The binding site on the acyl carrier protein from Lactobacillaceae posed a problem of mixed chemistry: exposed hydrophobic side chains lay among aspartates and glutamates, whose charges are costly to remove from water.

Target sequence: MTKQEIFDKISKIIEDRFEVSKDKITNDLNFRTDLDADSIDFVEFIMELEDTFGAEISDDDAEKLTTIGQVVDYIYDHQEKTD

Starting sequence of the 94-residue helical minibinder: SNAEKERQAVIKRTMSQVERLQRFAKEKIAAYEKALKEGNKKAARIAVNQIIRIFRDEVGLAQKLIALGAPKQAKDLLKEAEEAVPKYEEEANQ

In silico complex, binder last:
Amino acid sequence: MTKQEIFDKISKIIEDRFEVSKDKITNDLNFRTDLDADSIDFVEFIMELEDTFGAEISDDDAEKLTTIGQVVDYIYDHQEKTD
Amino acid sequence: SNAEKERQAVIKRTMSQVERLQRFAKEKIAAYEKALKEGNKKAARIAVNQIIRIFRDEVGLAQKLIALGAPKQAKDLLKEAEEAVPKYEEEANQ
Repeated sequence: MTKQEIFDKISKIIEDRFEVSKDKITNDLNFRTDLDADSIDFVEFIMELEDTFGAEISDDDAEKLTTIGQVVDYIYDHQEKTD
Repeated sequence: SNAEKERQAVIKRTMSQVERLQRFAKEKIAAYEKALKEGNKKAARIAVNQIIRIFRDEVGLAQKLIALGAPKQAKDLLKEAEEAVPKYEEEANQ
């Protein structure tokens, strides 16, 4: 998948899960500070990413991910190594 | 007192978080068992690691409940979650 395709899928997840307008969803959006989300919401978000992309996101890696752009880069970089 | 009211509010909120995690655990255990039955190794690995993450979070919430003075609610949760983590960690290594 391209980075744009990954971004579009993540944007849909964010829009549906956090009820955020599509226009406010950018690579710089910080889902830890810019969304009304608790720690359980974040766990749910990480698990939904894993299911959507068939990815395994370690707890250490998940702790480093704070923006949508970082998640896009992470998925893009790890996507073609095990498929 | 106000402090007691605040403590009870945090206990109630923490229990709500436990209930959410327990629902997730049931869903992911079902997904894991389905993946194993179908021979889907990738799906099974994703699900088992999600189960481990959920139970580790339950351990933390149970410890928080004990610190808040609610050991009755936390005792069974902590025992269950502490036993589940190493069980699924072992399965993930197979």

All structures and outcomes described here were computed from predicted interfaces, and none was measured. Each mutant was made from, and compared with, the best design so far, termed the baseline.

The first mutant carried leucine in place of Arg20, which in binder helix 1 formed salt bridges with target Asp38, Asp41 and Glu44 and rested against Ile40. The edit severely compromised predicted affinity. No reliable binding arrangement emerged, probably because leucine could not pair with the acidic cluster.

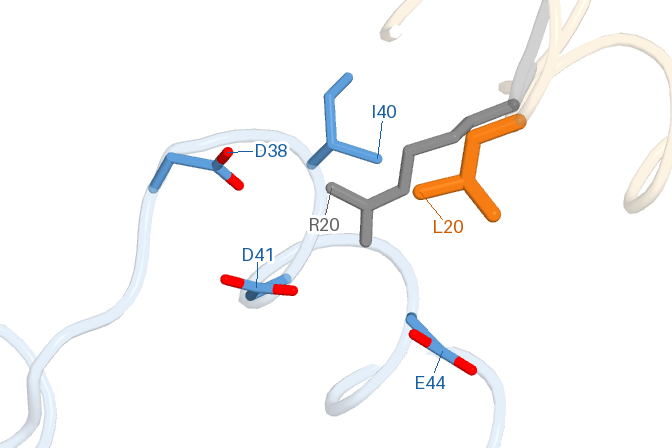
Leucine (orange) in place of Arg20 (gray), with target Asp38, Ile40, Asp41 and Glu44 (blue). Here and below, any dashes link polar atoms that lie close in one sampled model; the text follows the consensus of the predictions, so the two can differ.

Asparagine in place of Arg20 replaced the same salt-bridging side chain with a short, neutral amide: modelled binding deteriorated versus the baseline. Asn20 only grazed target Ile40, suggesting that polarity could not substitute for arginine's charge and reach.

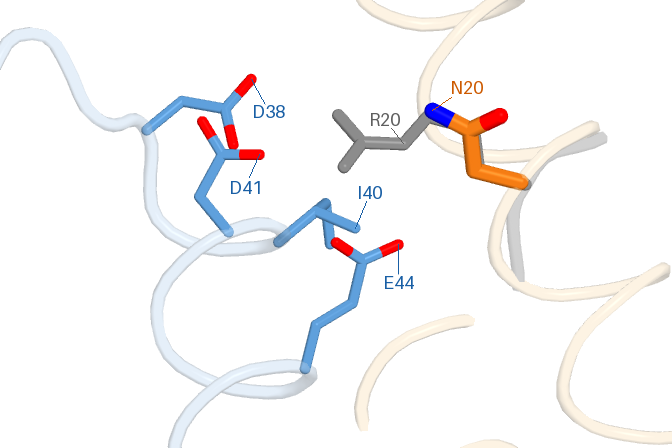
Asparagine in place of Arg20, with target Asp38, Ile40, Asp41 and Glu44.

A helix 2 mutant combined phenylalanine in place of Arg53, methionine in place of Ile54, tyrosine in place of Arg56 and serine in place of Asp57. Arg53 had paired with target Glu50 and Asp59 and hydrogen-bonded to the target's Ile57 backbone. Ile54 had lain against target Met47, while Arg56 and Asp57 had brushed target Asp59 and Val43, respectively. This mutant was predicted to bind less strongly than the baseline. The binder sat differently, with Phe53 against target Ile40 and Glu44, Met54 against Ile40, Ser57 grazing Glu44 and Tyr56 without a lasting partner. The lost salt bridges may have contributed, but no edit was isolated.

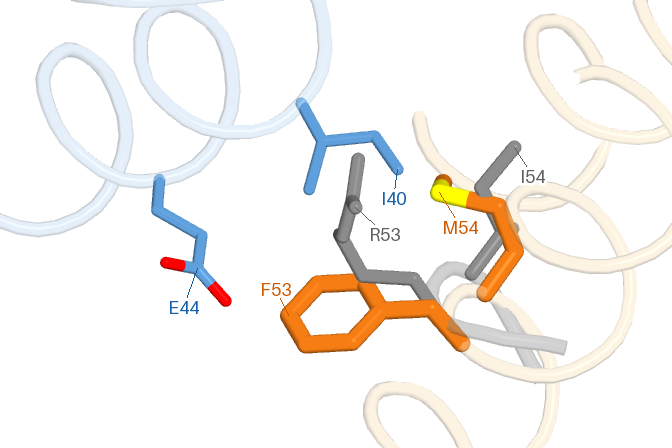
Phenylalanine in place of Arg53 and methionine in place of Ile54, with target Ile40 and Glu44 and the old binder overlaid on the new pose.

Another mutant had methionine in place of Gln17, glutamate in place of Lys28, lysine in place of Gln50 and lysine in place of Arg56. In helix 1, Gln17 had touched target Ile40, and Lys28 had lain against target Met47 while pairing with Asp51. In helix 2, Gln50 had hydrogen-bonded to target Glu50, Asp51 and the Met47 backbone, and Arg56 had brushed target Asp59. Together the edits greatly weakened predicted binding, and the binder could not be placed reliably. Repulsion between Glu28 and target Asp51 and loss of the glutamine's hydrogen bonds were both plausible causes.

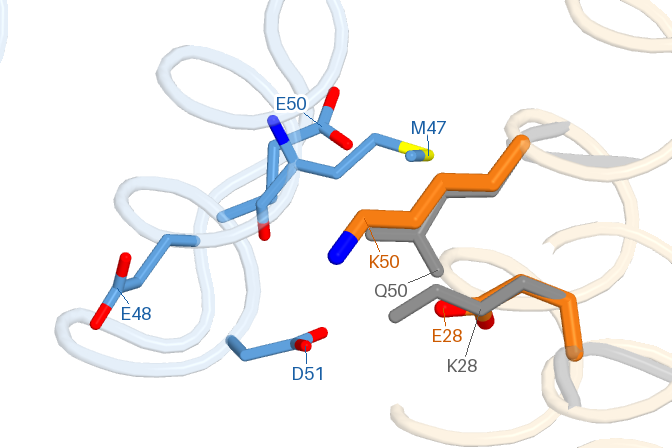
Lysine in place of Gln50 and glutamate in place of Lys28, overlaid on the earlier pose with target Met47, Glu48, Glu50 and Asp51.

Leucine in place of Ile54 was combined with isoleucine in place of Asp57, leucine in place of Ala62 and lysine in place of the binder's Glu80. Ile54 had contacted target Met47 and Asp57 had grazed target Val43, whereas Ala62 in helix 2 and Glu80 in helix 3 had no persistent target contact. Following these edits, computed binding was enhanced, and the mutant became the baseline. Leu54 kept the Met47 contact, binder Ile57 settled against Val43, and Arg53 also reached Met47. Binder Leu62 and Lys80 stayed out of contact. Better coverage of the hydrophobic patch was a likely explanation, although the credit belonged to the set.

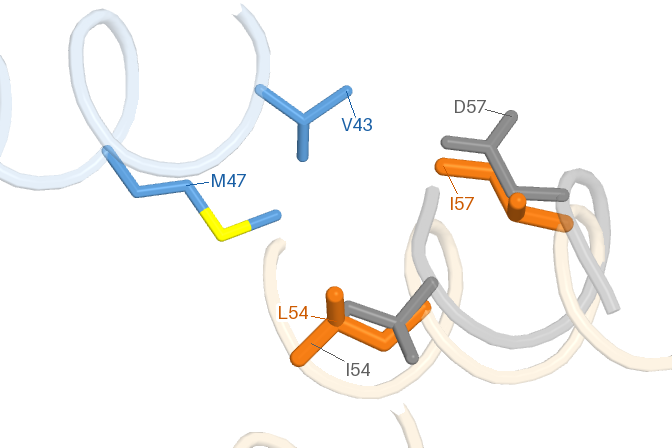
Leucine in place of Ile54 and isoleucine in place of Asp57, with target Val43 and Met47.

Isoleucine in place of Glu27 altered a helix 1 position with no stable target contact. Judged against the baseline, it conferred essentially no change in predicted binding. Ile27 likewise found no partner, which probably explained the tolerance, even though binder Arg53 slipped off target Met47.

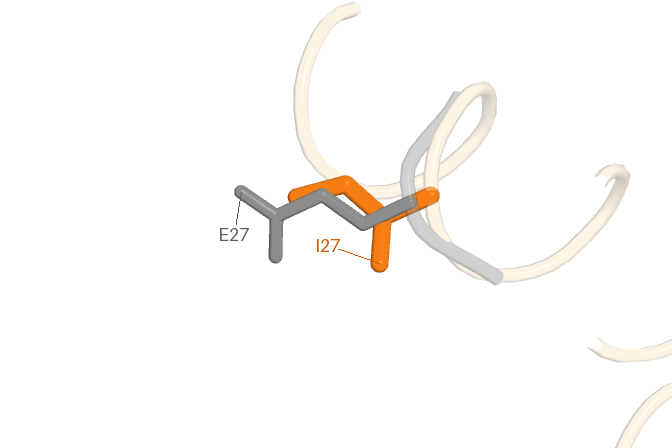
Isoleucine in place of Glu27, with no target residue near enough to draw.

Valine in place of Arg53 removed a side chain that, in this baseline, touched target Met47 and Asp59 and formed a salt bridge with Glu50. The edit largely spared predicted affinity. Val53 retained only the Met47 contact, implying that the salt bridge was dispensable here.

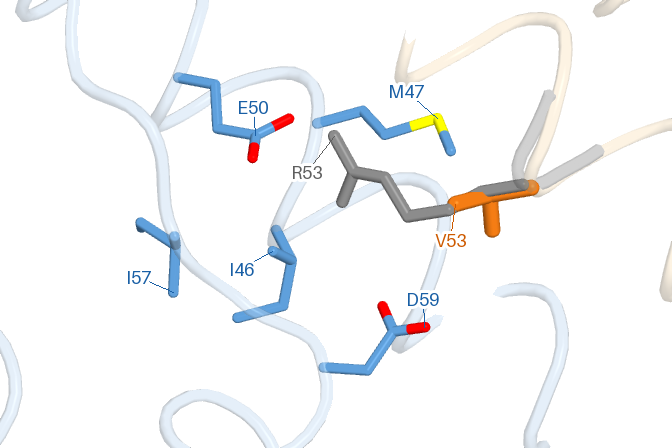
Valine in place of Arg53, with target Ile46, Met47, Glu50, Ile57 and Asp59.

Glutamate in place of Arg53 reversed the charge facing target Glu50: modelled binding held roughly steady versus the baseline. The binder shifted, however, bringing Glu53 against target Ile40 and near the like charges of Asp38 and Glu44. These contacts did not explain the tolerance.

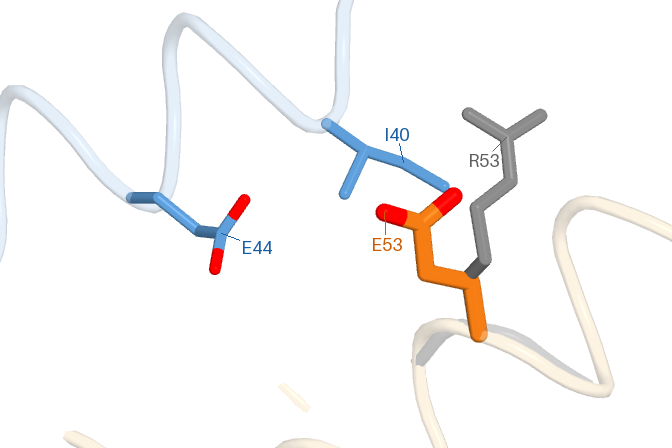
Glutamate in place of Arg53, with target Ile40 and Glu44 and the old binder overlaid on the new pose.

Glycine in place of Asn49 removed a helix 2 side chain that had skimmed target Glu56. The mutant seemed, in the prediction, to bind about as strongly as the baseline. Gly49 made no lasting contact, so the original touch had probably contributed little.

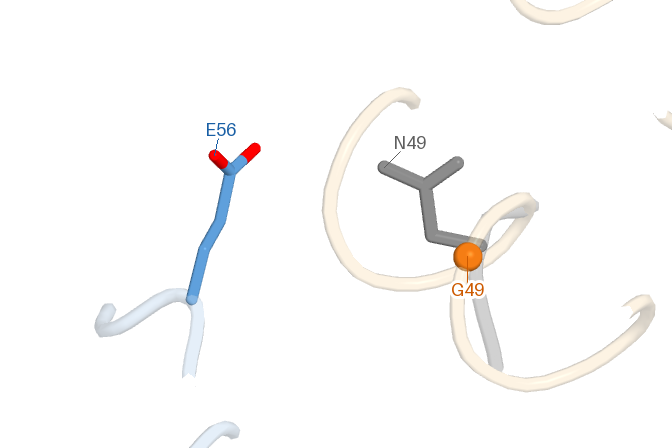
Glycine in place of Asn49, with target Glu56.

None of these neutral edits was retained. Alanine in place of Leu54 then shortened a side chain lying against target Met47. The edit weakened predicted binding. Ala54 no longer reached the target, and binder Lys28 also lost its contact with Met47, suggesting that nonpolar bulk was needed to cover the methionine.

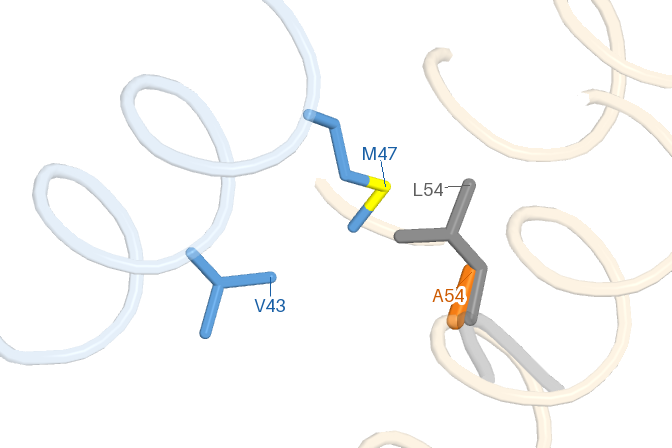
Alanine in place of Leu54, with target Val43 and Met47.

Arginine in place of the binder's Ile46 changed a helix 2 residue that rested on the target loop at Gly54 and Ala55. Following the edit, computed binding was essentially unaltered, and the baseline was kept. Arg46 lay against target Glu50 and formed a salt bridge with Asp51, while binder Lys42 and Arg45 lost contacts with target Gly54 and Glu56. The new ion pair may have offset the looser hold on the loop.

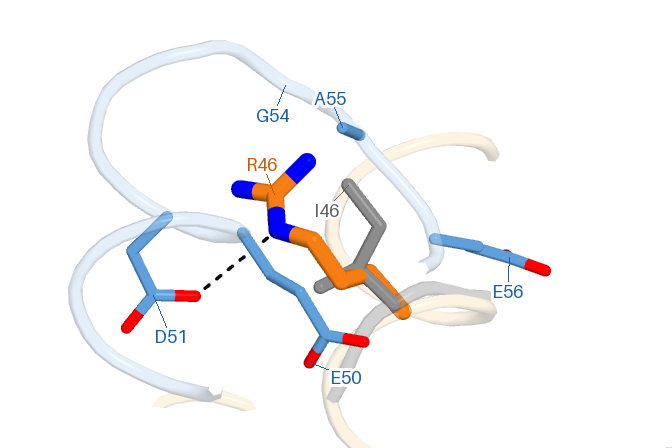
Arginine in place of binder Ile46, with target Glu50, Asp51, Gly54, Ala55 and Glu56.

Tyrosine in place of the binder's Ile46 presented an aromatic ring to the same loop. Judged against the baseline, it conferred greatly diminished predicted binding. Tyr46 scarcely reached target Glu50 and Ala55. Binder Lys42 lost its hold on target Gly54, and Lys28 left target Met47, although Gln17 gained a hydrogen bond to target Asp38. The rigid ring apparently disturbed the loop contacts without the compensation that arginine had supplied.

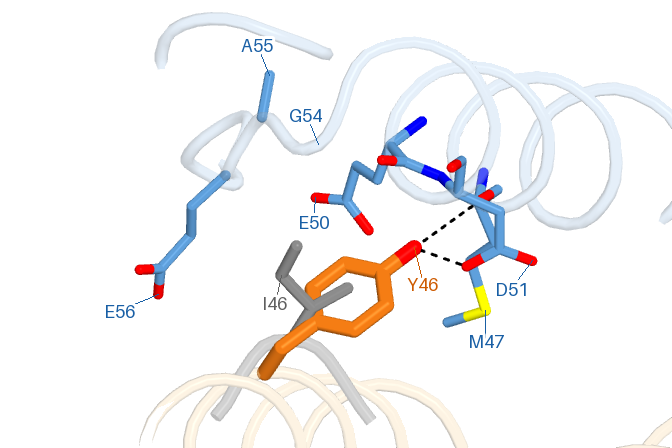
Tyrosine in place of binder Ile46, with target Met47, Glu50, Asp51, Gly54, Ala55 and Glu56.

Glutamine in place of Arg20 was combined with tyrosine in place of Phe24, valine in place of binder Ile46 and glutamate in place of Leu54. On the target, the original residues had respectively contacted the acidic cluster around Asp41, the Glu44 and Met47 pair, the Gly54 loop and Met47. The combination severely compromised predicted affinity, and no dependable complex emerged. Losing the arginine and placing a charge beside the methionine were likely liabilities, though their shares could not be separated.

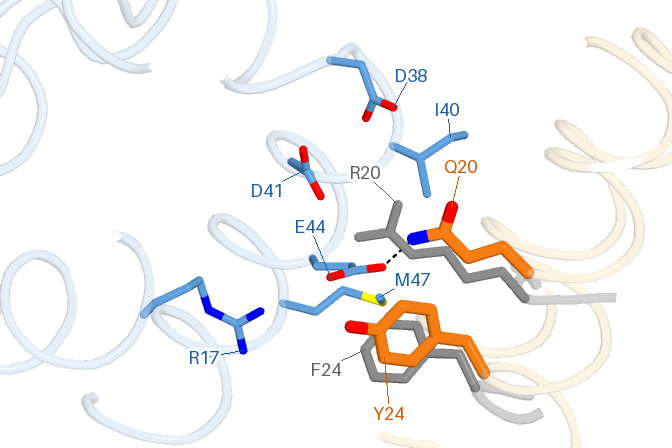
Glutamine in place of Arg20 and tyrosine in place of Phe24, with target Arg17, Asp38, Ile40, Asp41, Glu44 and Met47.

A further mutant carried alanine in place of Gln17, aspartate in place of Lys28, valine in place of binder Ile46 and lysine in place of Gln50. Between them, the replaced residues had engaged target Ile40, Met47, Glu50, Asp51, Gly54 and Ala55. Modelled binding deteriorated sharply versus the baseline, and the binder's position became uncertain. An earlier mutant with an acid at position 28 and lysine at 50 had fared similarly, casting suspicion on that pair without isolating either edit.

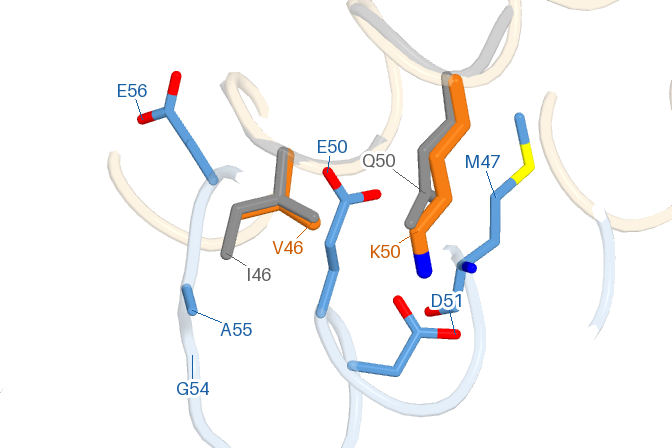
Lysine in place of Gln50 and valine in place of binder Ile46, overlaid on the earlier pose with target Met47, Glu50, Asp51, Gly54, Ala55 and Glu56.

Aspartate in place of Phe24 removed a helix 1 ring that had rested on target Glu44 and Met47. This mutant was predicted to bind more strongly than the baseline and replaced it. Asp24 touched Glu44 despite their like charges, and neither it nor binder Arg53 now contacted Met47. The contacts did not account for the gain.

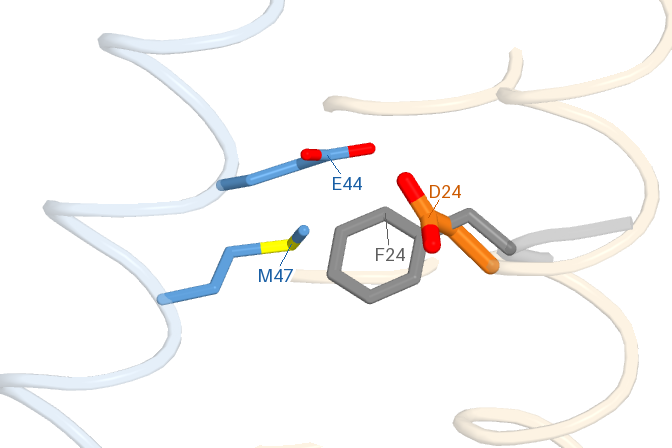
Aspartate in place of Phe24, with target Glu44 and Met47.

Methionine in place of Leu21 changed a helix 1 residue lying against target Ile40. The edit had no appreciable effect on predicted binding and was not retained. Met21 kept that contact, suggesting that either nonpolar side chain sufficed, and binder Arg20 no longer lay near the like charge of target Arg17.

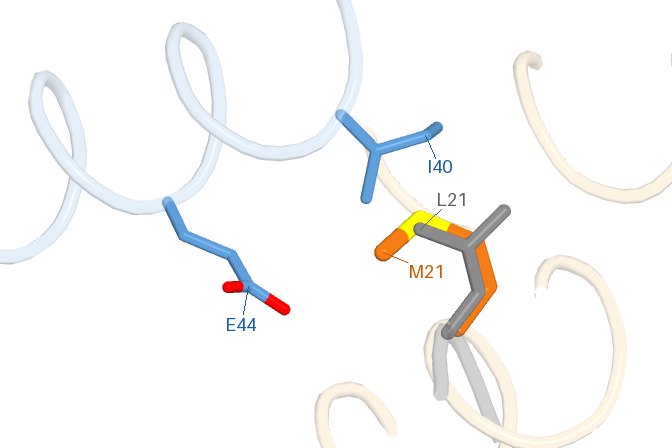
Methionine in place of Leu21, with target Ile40 and Glu44.

The best design overall carried Asp24, Leu54, Ile57, Leu62 and Lys80. Its interface was modelled with confidence, and its predicted binding was far better than that of the starting design.

Final sequence: SNAEKERQAVIKRTMSQVERLQRDAKEKIAAYEKALKEGNKKAARIAVNQIIRLFRIEVGLLQKLIALGAPKQAKDLLKKAEEAVPKYEEEANQ

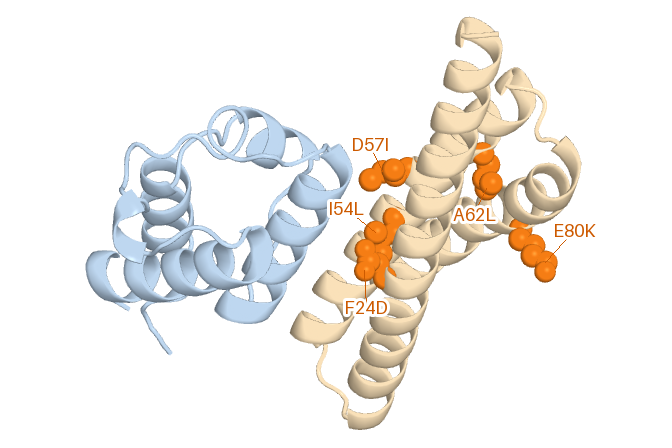
The whole final complex, with the target pale blue, the binder pale orange and side chains that differ from the start as orange spheres.

The predictions favored a binder that covered the target's hydrophobic patch and met the surrounding acids with basic or hydrogen-bonding groups. Sizeable aliphatic side chains at binder positions 21, 54 and 57 faced target Ile40, Met47 and Val43, respectively. Arg20, paired with target Asp41 and Glu44, was the clearest polar requirement, while support for Lys28 and Gln50 near target Asp51 came only from combined edits. Binder position 46 accepted isoleucine against the loop or arginine reaching nearby acids, and positions 27, 49 and 53 tolerated the single edits tried. The predictions disfavored neutral replacements for Arg20, alanine at binder position 54, tyrosine at 46, and combinations containing an acid at 28 and lysine at 50. Aspartate was nevertheless preferred to phenylalanine at 24, so the target's negative charge alone was not a sufficient guide to each position.